# Side-chain substitutions in a minibinder against a cytochrome c domain protein

The target was a cytochrome c domain-containing protein from Chloroflexota, possibly a single domain of it: MINGTEVPPVADLIPENISEGEQLYMEYCASCHGINLEGALNWKIPLEDGTLPPPPQDNSGHTWHHSDAILQRIVLEGGAKLYGGTMPAFDDQLTQEQAAMILDYFKSQWGKDEREYQWWITVTENK

The starting design was a 63-residue minibinder: PRLYSLPKAKLILMQIALKEGISKDIVEELFDIYFEDQGQREVSDKEIEEFVELMREEKRKRQ

The site centered on a target helix bearing D113, E114, Y117, W120 and T124, with the target's W64 nearby. The binder met it mainly through helix 1, aided by K24 of helix 2. All structures and outcomes described here were predicted by computation, not measured.

Each step was made on the incumbent, the best design so far, and its substitutions were kept only if the variant outperformed it. Residues belong to the binder unless marked as the target's.

## Step 1: L11F+L18E

Both leucines sat in helix 1 against target W120, with L11 also touching target E116 and L18 target I2. The variant underperformed in silico. No reliable pose emerged. Bulk at position 11 or a negative charge beside the tryptophan may have disturbed the fit.

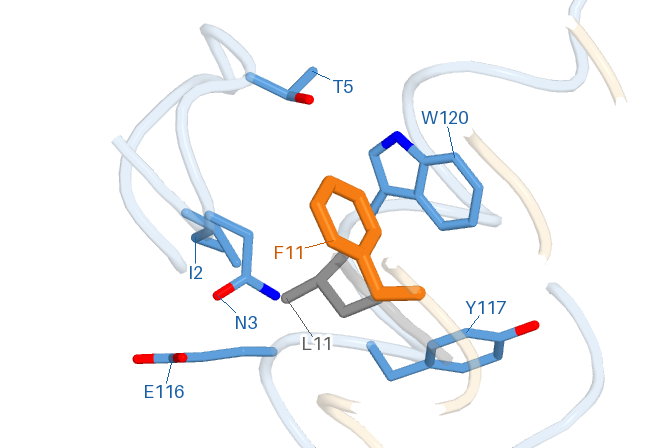
L11F is shown near target E116, Y117 and W120, with the old side chain gray, the new one orange and target residues blue. In every panel, a dashed line is a polar contact in that particular model; the text counts only contacts that most of the models share.

## Step 2: P7D+E36H

P7, early in helix 1, rested against target W64, D113 and E114, while E36 in helix 2 grazed target H62 and H65. This pair underperformed badly in silico. The binder could not be placed with confidence, plausibly because D7 would bring a carboxylate up to two acidic target residues.

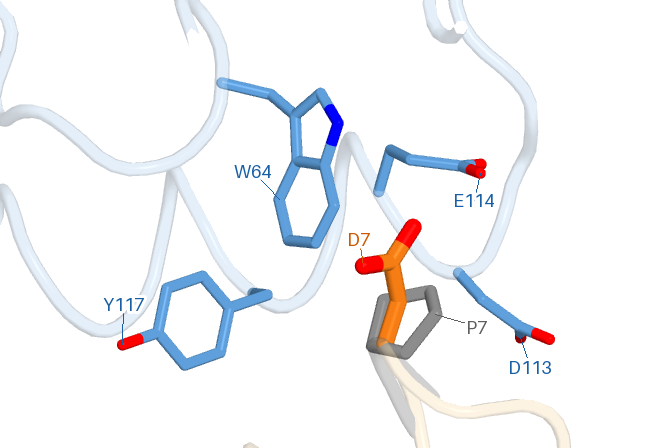
P7D is overlaid on the incumbent's pose, beside target W64, D113 and E114.

## Step 3: K8H+L11A+Q15M

In helix 1, K8 touched target D113 and formed a salt bridge with target E116, while L11 and Q15 lay against target W120. Together the substitutions underperformed by a wide margin in silico. The pose became uncertain. Losing both a positive charge and much of the leucine's nonpolar surface could account for this.

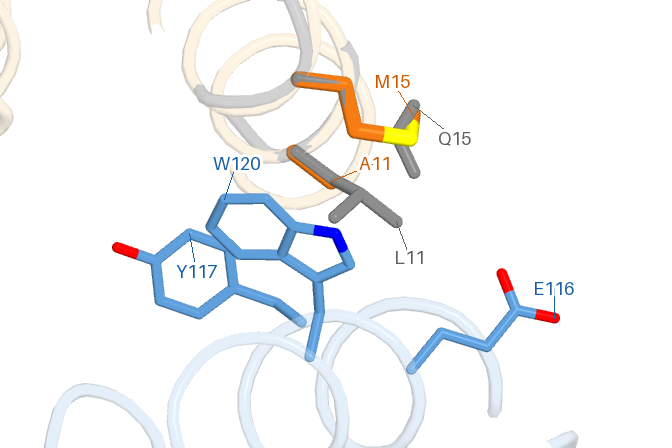
Q15M and L11A are overlaid on the incumbent's pose, near target E116, Y117 and W120.

## Step 4: P7A+E36D

P7 lay against target W64, D113 and E114, and E36 only brushed target H62 and H65. The variant outperformed the starting design in silico and became the incumbent.

A7 kept the proline's partners, and D36 made no lasting contact. K10 gained a hydrogen bond to target H65, although K8 lost its salt bridge and L18 left target W120. Small, uncharged alanine probably suited the acidic neighborhood, but its contribution was not separated from that of D36.

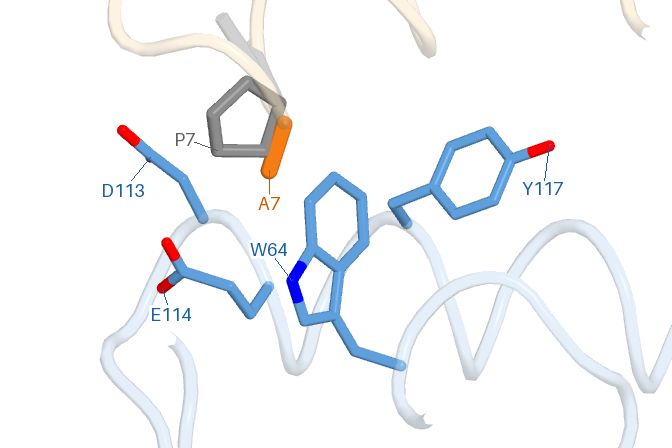
P7A is shown with target W64, D113, E114 and Y117.

## Step 5: K8R+K24R

K8 leaned on target D113. K24 lay along target W120 and I121 and hydrogen-bonded to the side chain and backbone of target T124. In silico, the variant matched the incumbent, which stayed.

R8 formed salt bridges with target D113 and E116 but approached the like charge of target K112, perhaps offsetting the gain. R24 kept the hydrogen bonds while shifting its packing to target T124.

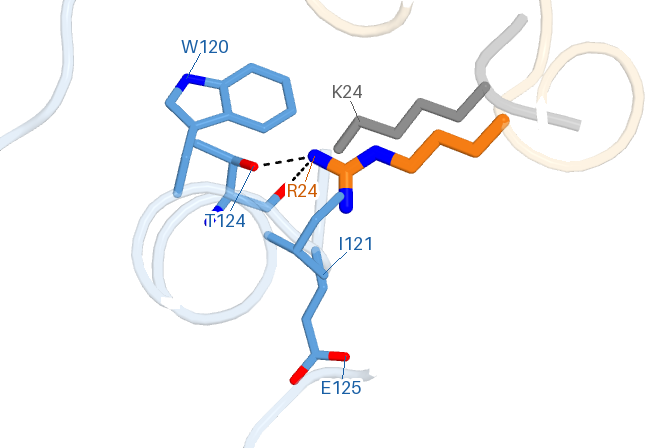
K24R is shown with target W120, I121, T124 and E125.

## Step 6: L6M+K8R+K61R

L6 in helix 1 skimmed target W64, K8 touched target D113, and K61 in helix 3 had no stable partner. The result was essentially unchanged in silico. M6 and R61 remained peripheral, and R8 again combined salt bridges with proximity to target K112. These conservative exchanges appeared tolerable without adding anything overall.

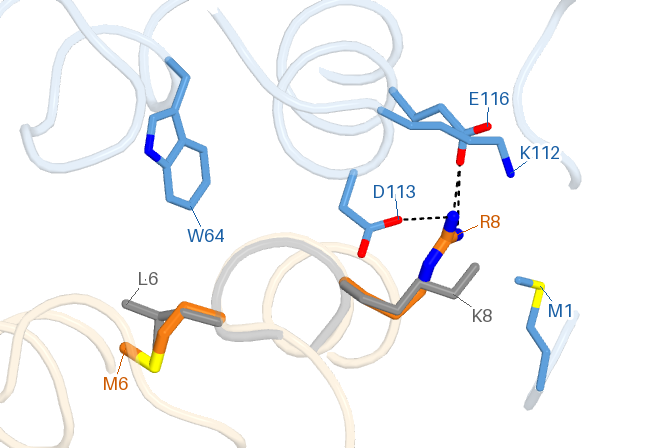
K8R and L6M are shown with target W64, K112, D113 and E116.

## Step 7: L11F+L18W+F31Y

L11 contacted target Y117 and W120, L18 target I2, and F31 in helix 2 target H65. The aromatic trio underperformed in silico.

F11 added target E116 to its partners and W18 reached target T5 and W120, but Y31 only grazed target W64 and H65. S5, K10 and K24 each lost some packing, suggesting that the larger rings displaced their neighbors.

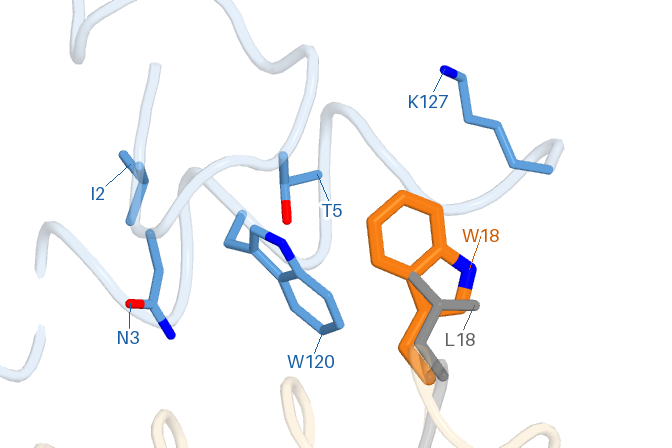
L18W is shown with target I2, T5 and W120.

## Step 8: L6M+K24R

L6 lay at the edge of target W64, while K24 spanned target W120, I121 and T124. This variant ran level with the incumbent in silico and was not kept. M6 remained marginal, and R24 touched and hydrogen-bonded to target T124 but lacked the lysine's other contacts. Either long, basic side chain apparently served here.

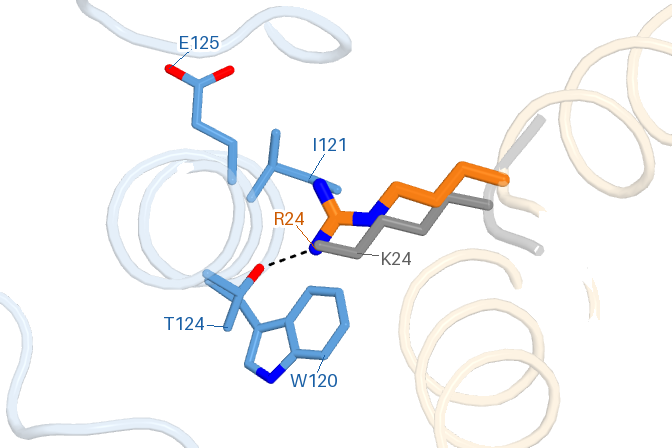
K24R is shown beside target W120, I121, T124 and E125.

## Step 9: K8Y+L11M+L18M

K8 met target D113, L11 target Y117 and W120, and L18 target I2. In silico, the combination underperformed.

Y8 scarcely reached target D113, and M11 traded target W120 for target E116, though M18 picked up the tryptophan. K24 lost its hold on target W120 and T124. Weaker anchoring at both ends of the site was a likely cause.

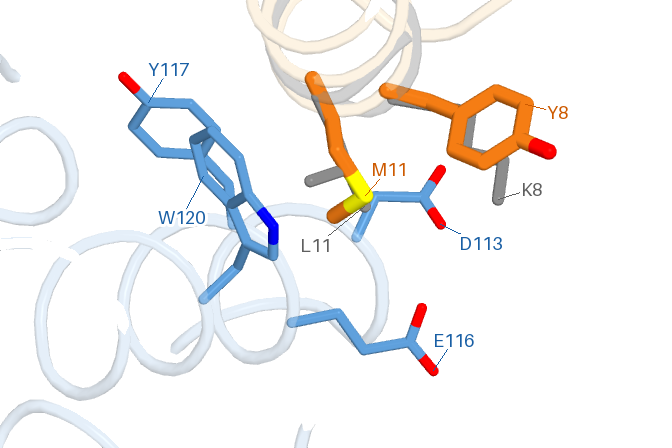
L11M and K8Y are shown with target D113, E116, Y117 and W120.

## Step 10: M14Y+Q15V

M14 in helix 1 lay across target Y117 and W120, and Q15 touched target I2 and W120. The variant underperformed severely in silico. It yielded no dependable pose. A rigid tyrosine may have fitted the two rings less readily than flexible methionine, and β-branched valine tends to destabilize helices.

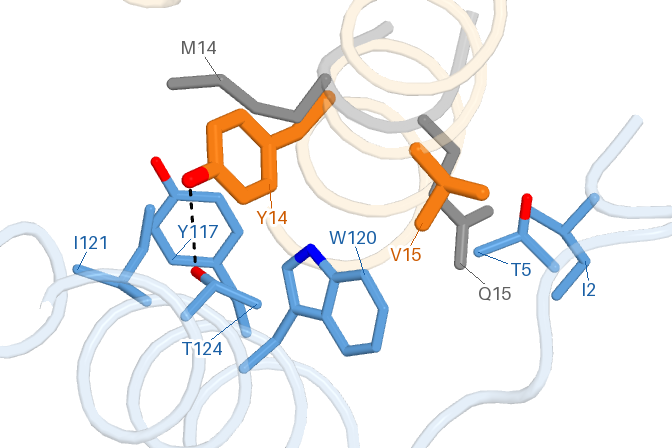
Q15V and M14Y are shown with target I2, Y117 and W120.

## Step 11: M14Y+D37T

M14 contacted target Y117 and W120. D37 in helix 2 made a salt bridge with target K44 and hydrogen bonds to target K44 and H62. This pairing also underperformed heavily in silico. Again the placement was uncertain. The repeat cast suspicion on Y14, although threonine also removed the charge facing target K44.

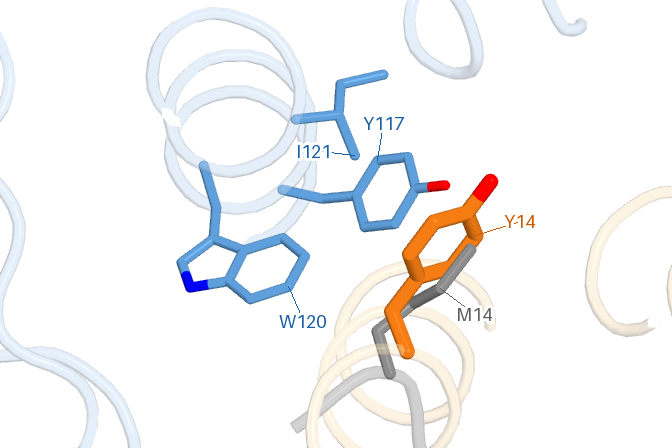
M14Y is shown with target Y117, W120 and I121.

## Step 12: L11I+D37N

L11 nestled against target Y117 and W120, and D37 engaged target K44 and H62. In silico, the variant underperformed sharply. No convincing pose was found, despite the similar sizes of old and new residues. Isoleucine's branching near the backbone or asparagine's lack of charge could have been responsible.

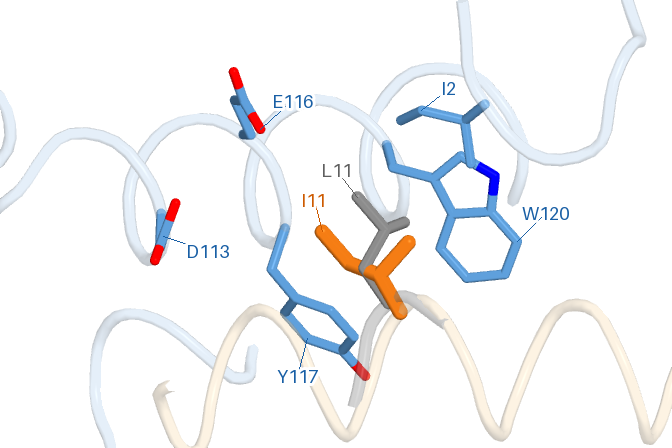
L11I is shown with target E116, Y117 and W120.

## Step 13: L6M+L18K+K24R

L6 grazed target W64, L18 touched target I2, and K24 reached target W120, I121 and T124. The variant outperformed the incumbent in silico, and all three substitutions were carried forward.

K18 lay on target W120, while M6 stayed marginal. R24 contacted target I121, T124 and E125, hydrogen-bonding to the first two, and M14 gained target I121. Because L6M+K24R had been neutral in step 8, L18K made the difference in this background. W18 and M18 had also reached the tryptophan, so lysine's charge may have mattered, perhaps through a cation–π interaction.

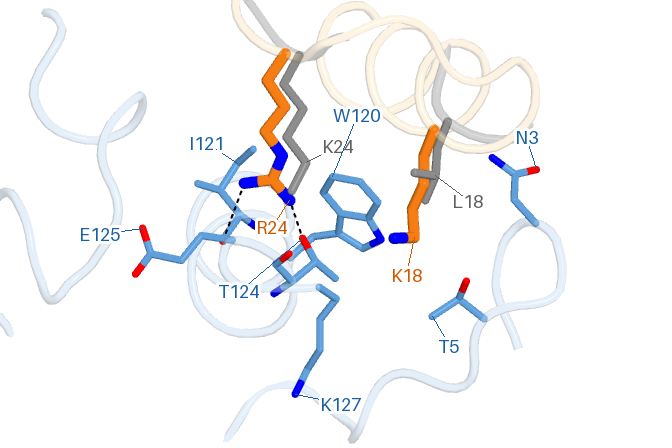
K24R and L18K are shown with target W120, I121, T124 and E125.

## Step 14: L11G+R24N

L11 covered target Y117 and W120, while R24 engaged target I121, T124 and E125. A large underperformance followed in silico.

G11 only brushed target N3 and Y117, N24 had no persistent partner, and both Q15 and K18 left target W120. The shorter residues probably could not reach across the interface, and a restored K8 salt bridge to target E116 did not compensate.

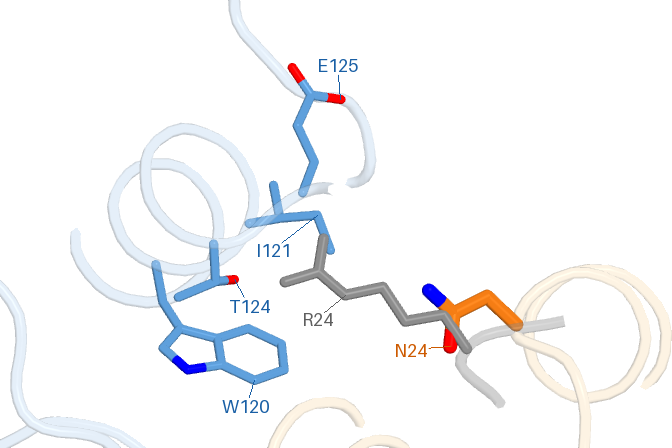
R24N is shown with target W120, I121, T124 and E125.

## Step 15: P1Q+E47Q

Neither P1, at the N-terminus, nor E47, in helix 3, made a steady contact with the target. The variant outperformed the incumbent in silico and replaced it. Both glutamines also lacked partners, but the pose shifted and Q40 lost a hydrogen bond to the backbone of target N59. The contacts did not explain the gain.

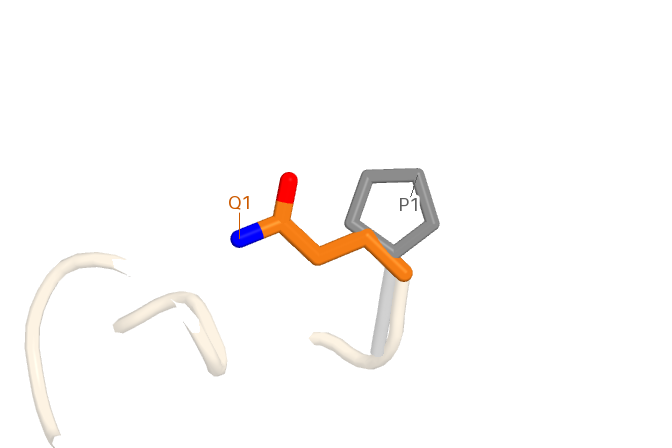
P1Q is shown with no target residue close enough to be drawn.

## Step 16: K8R+D36Y+D45M

In the shifted pose, K8 hydrogen-bonded to target T5 and touched target D113, D36 met target H62, and D45 in helix 3 met target I2. These substitutions underperformed in silico.

R8 exchanged the hydrogen bond for salt bridges with target D113 and E116. Y36 touched target H65 and hydrogen-bonded to the backbone of target S60 and G61, while M45 lost contact. The new bonds apparently did not repay those given up, though no single cause could be assigned.

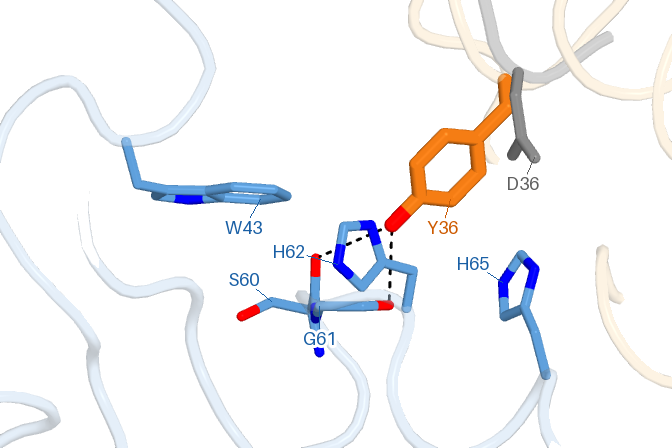
D36Y is shown with target S60, G61, H62 and H65.

## Step 17: E28R+F51M

E28 in helix 2 lay at the fringe of target H65 and Y117, and F51 in helix 3 had no regular target partner. In silico, this pair outperformed the incumbent and was kept.

Neither new residue held a contact, but R24 moved its packing from target I121 to W120. The effect was presumably indirect, perhaps through the binder's own packing or a more positive charge opposite an acidic target.

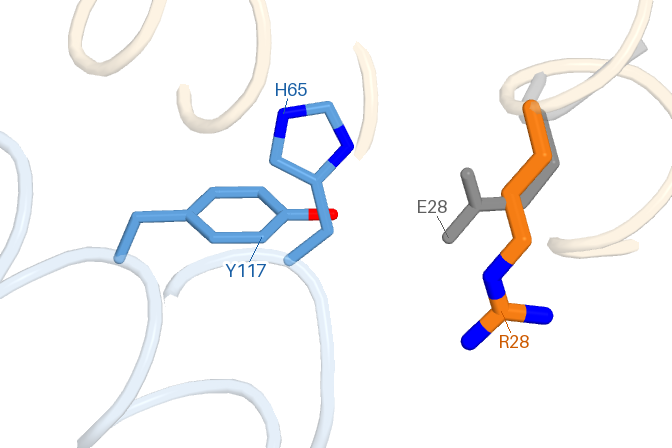
E28R is shown with target H65 and Y117.

## Step 18: M6Q+R24Q

M6 skirted target W64, while R24 lay against target W120 and T124 and hydrogen-bonded to the latter. The variant underperformed greatly in silico.

Q6 lost contact, Q24 merely grazed target W120 and I121, and K8 and L11 parted from target T5. As in step 14, a shorter, neutral residue at position 24 missed target T124, which probably contributed to the decline.

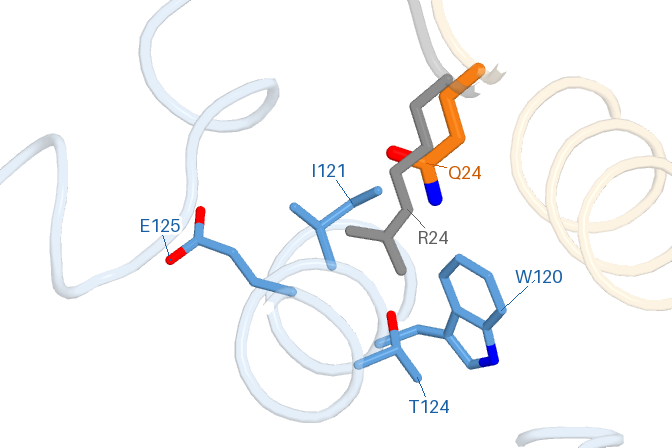
R24Q is shown with target W120, I121, T124 and E125.

## The final design and what the target wants

The best design overall came from step 17: QRLYSMAKAKLILMQIAKKEGISRDIVRELFDIYFDDQGQREVSDKQIEEMVELMREEKRKRQ

It carried P1Q+L6M+P7A+L18K+K24R+E28R+E36D+E47Q+F51M and far outperformed the starting design in silico, with a confidently predicted interface.

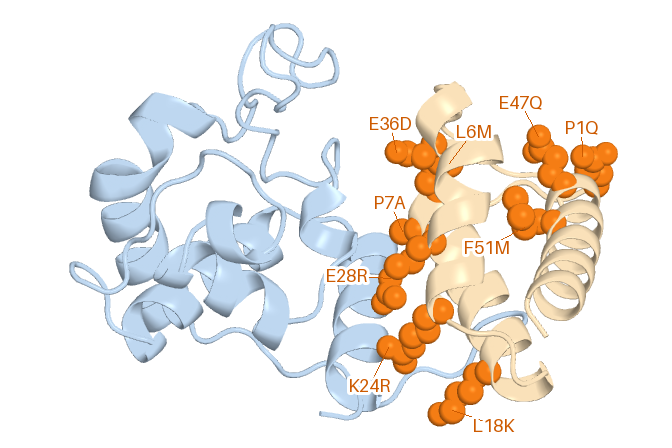
The final complex is shown with the target pale blue, the binder pale orange and side chains that differ from the start as orange spheres.

The predictions favored a binder that surrounded target Y117 and W120 with aliphatic and long, flexible side chains. L11 and M14 touched both rings, with K10 on the tyrosine and Q15 and K18 on the tryptophan. At one end, they favored a small, uncharged residue at position 7 against target W64, D113 and E114, flanked by S5 and K8 on target D113. At the other, they favored lysine or arginine at position 24, long enough to hydrogen-bond to target T124. Hydrogen bonds from K8, K10 and D36 to target T5, H65 and H62, respectively, and from Q15 to the backbone of target E6, completed the rim.

The predictions disfavored variants that replaced L11, put tyrosine at 14, introduced an acid at 7 or 18, shortened and neutralized 24, or removed the charge of D37. These substitutions always came with others, so the individual warnings remain inferences. Extra salt bridges from R8 never accompanied a predicted gain, whereas some changes outside the contact surface did.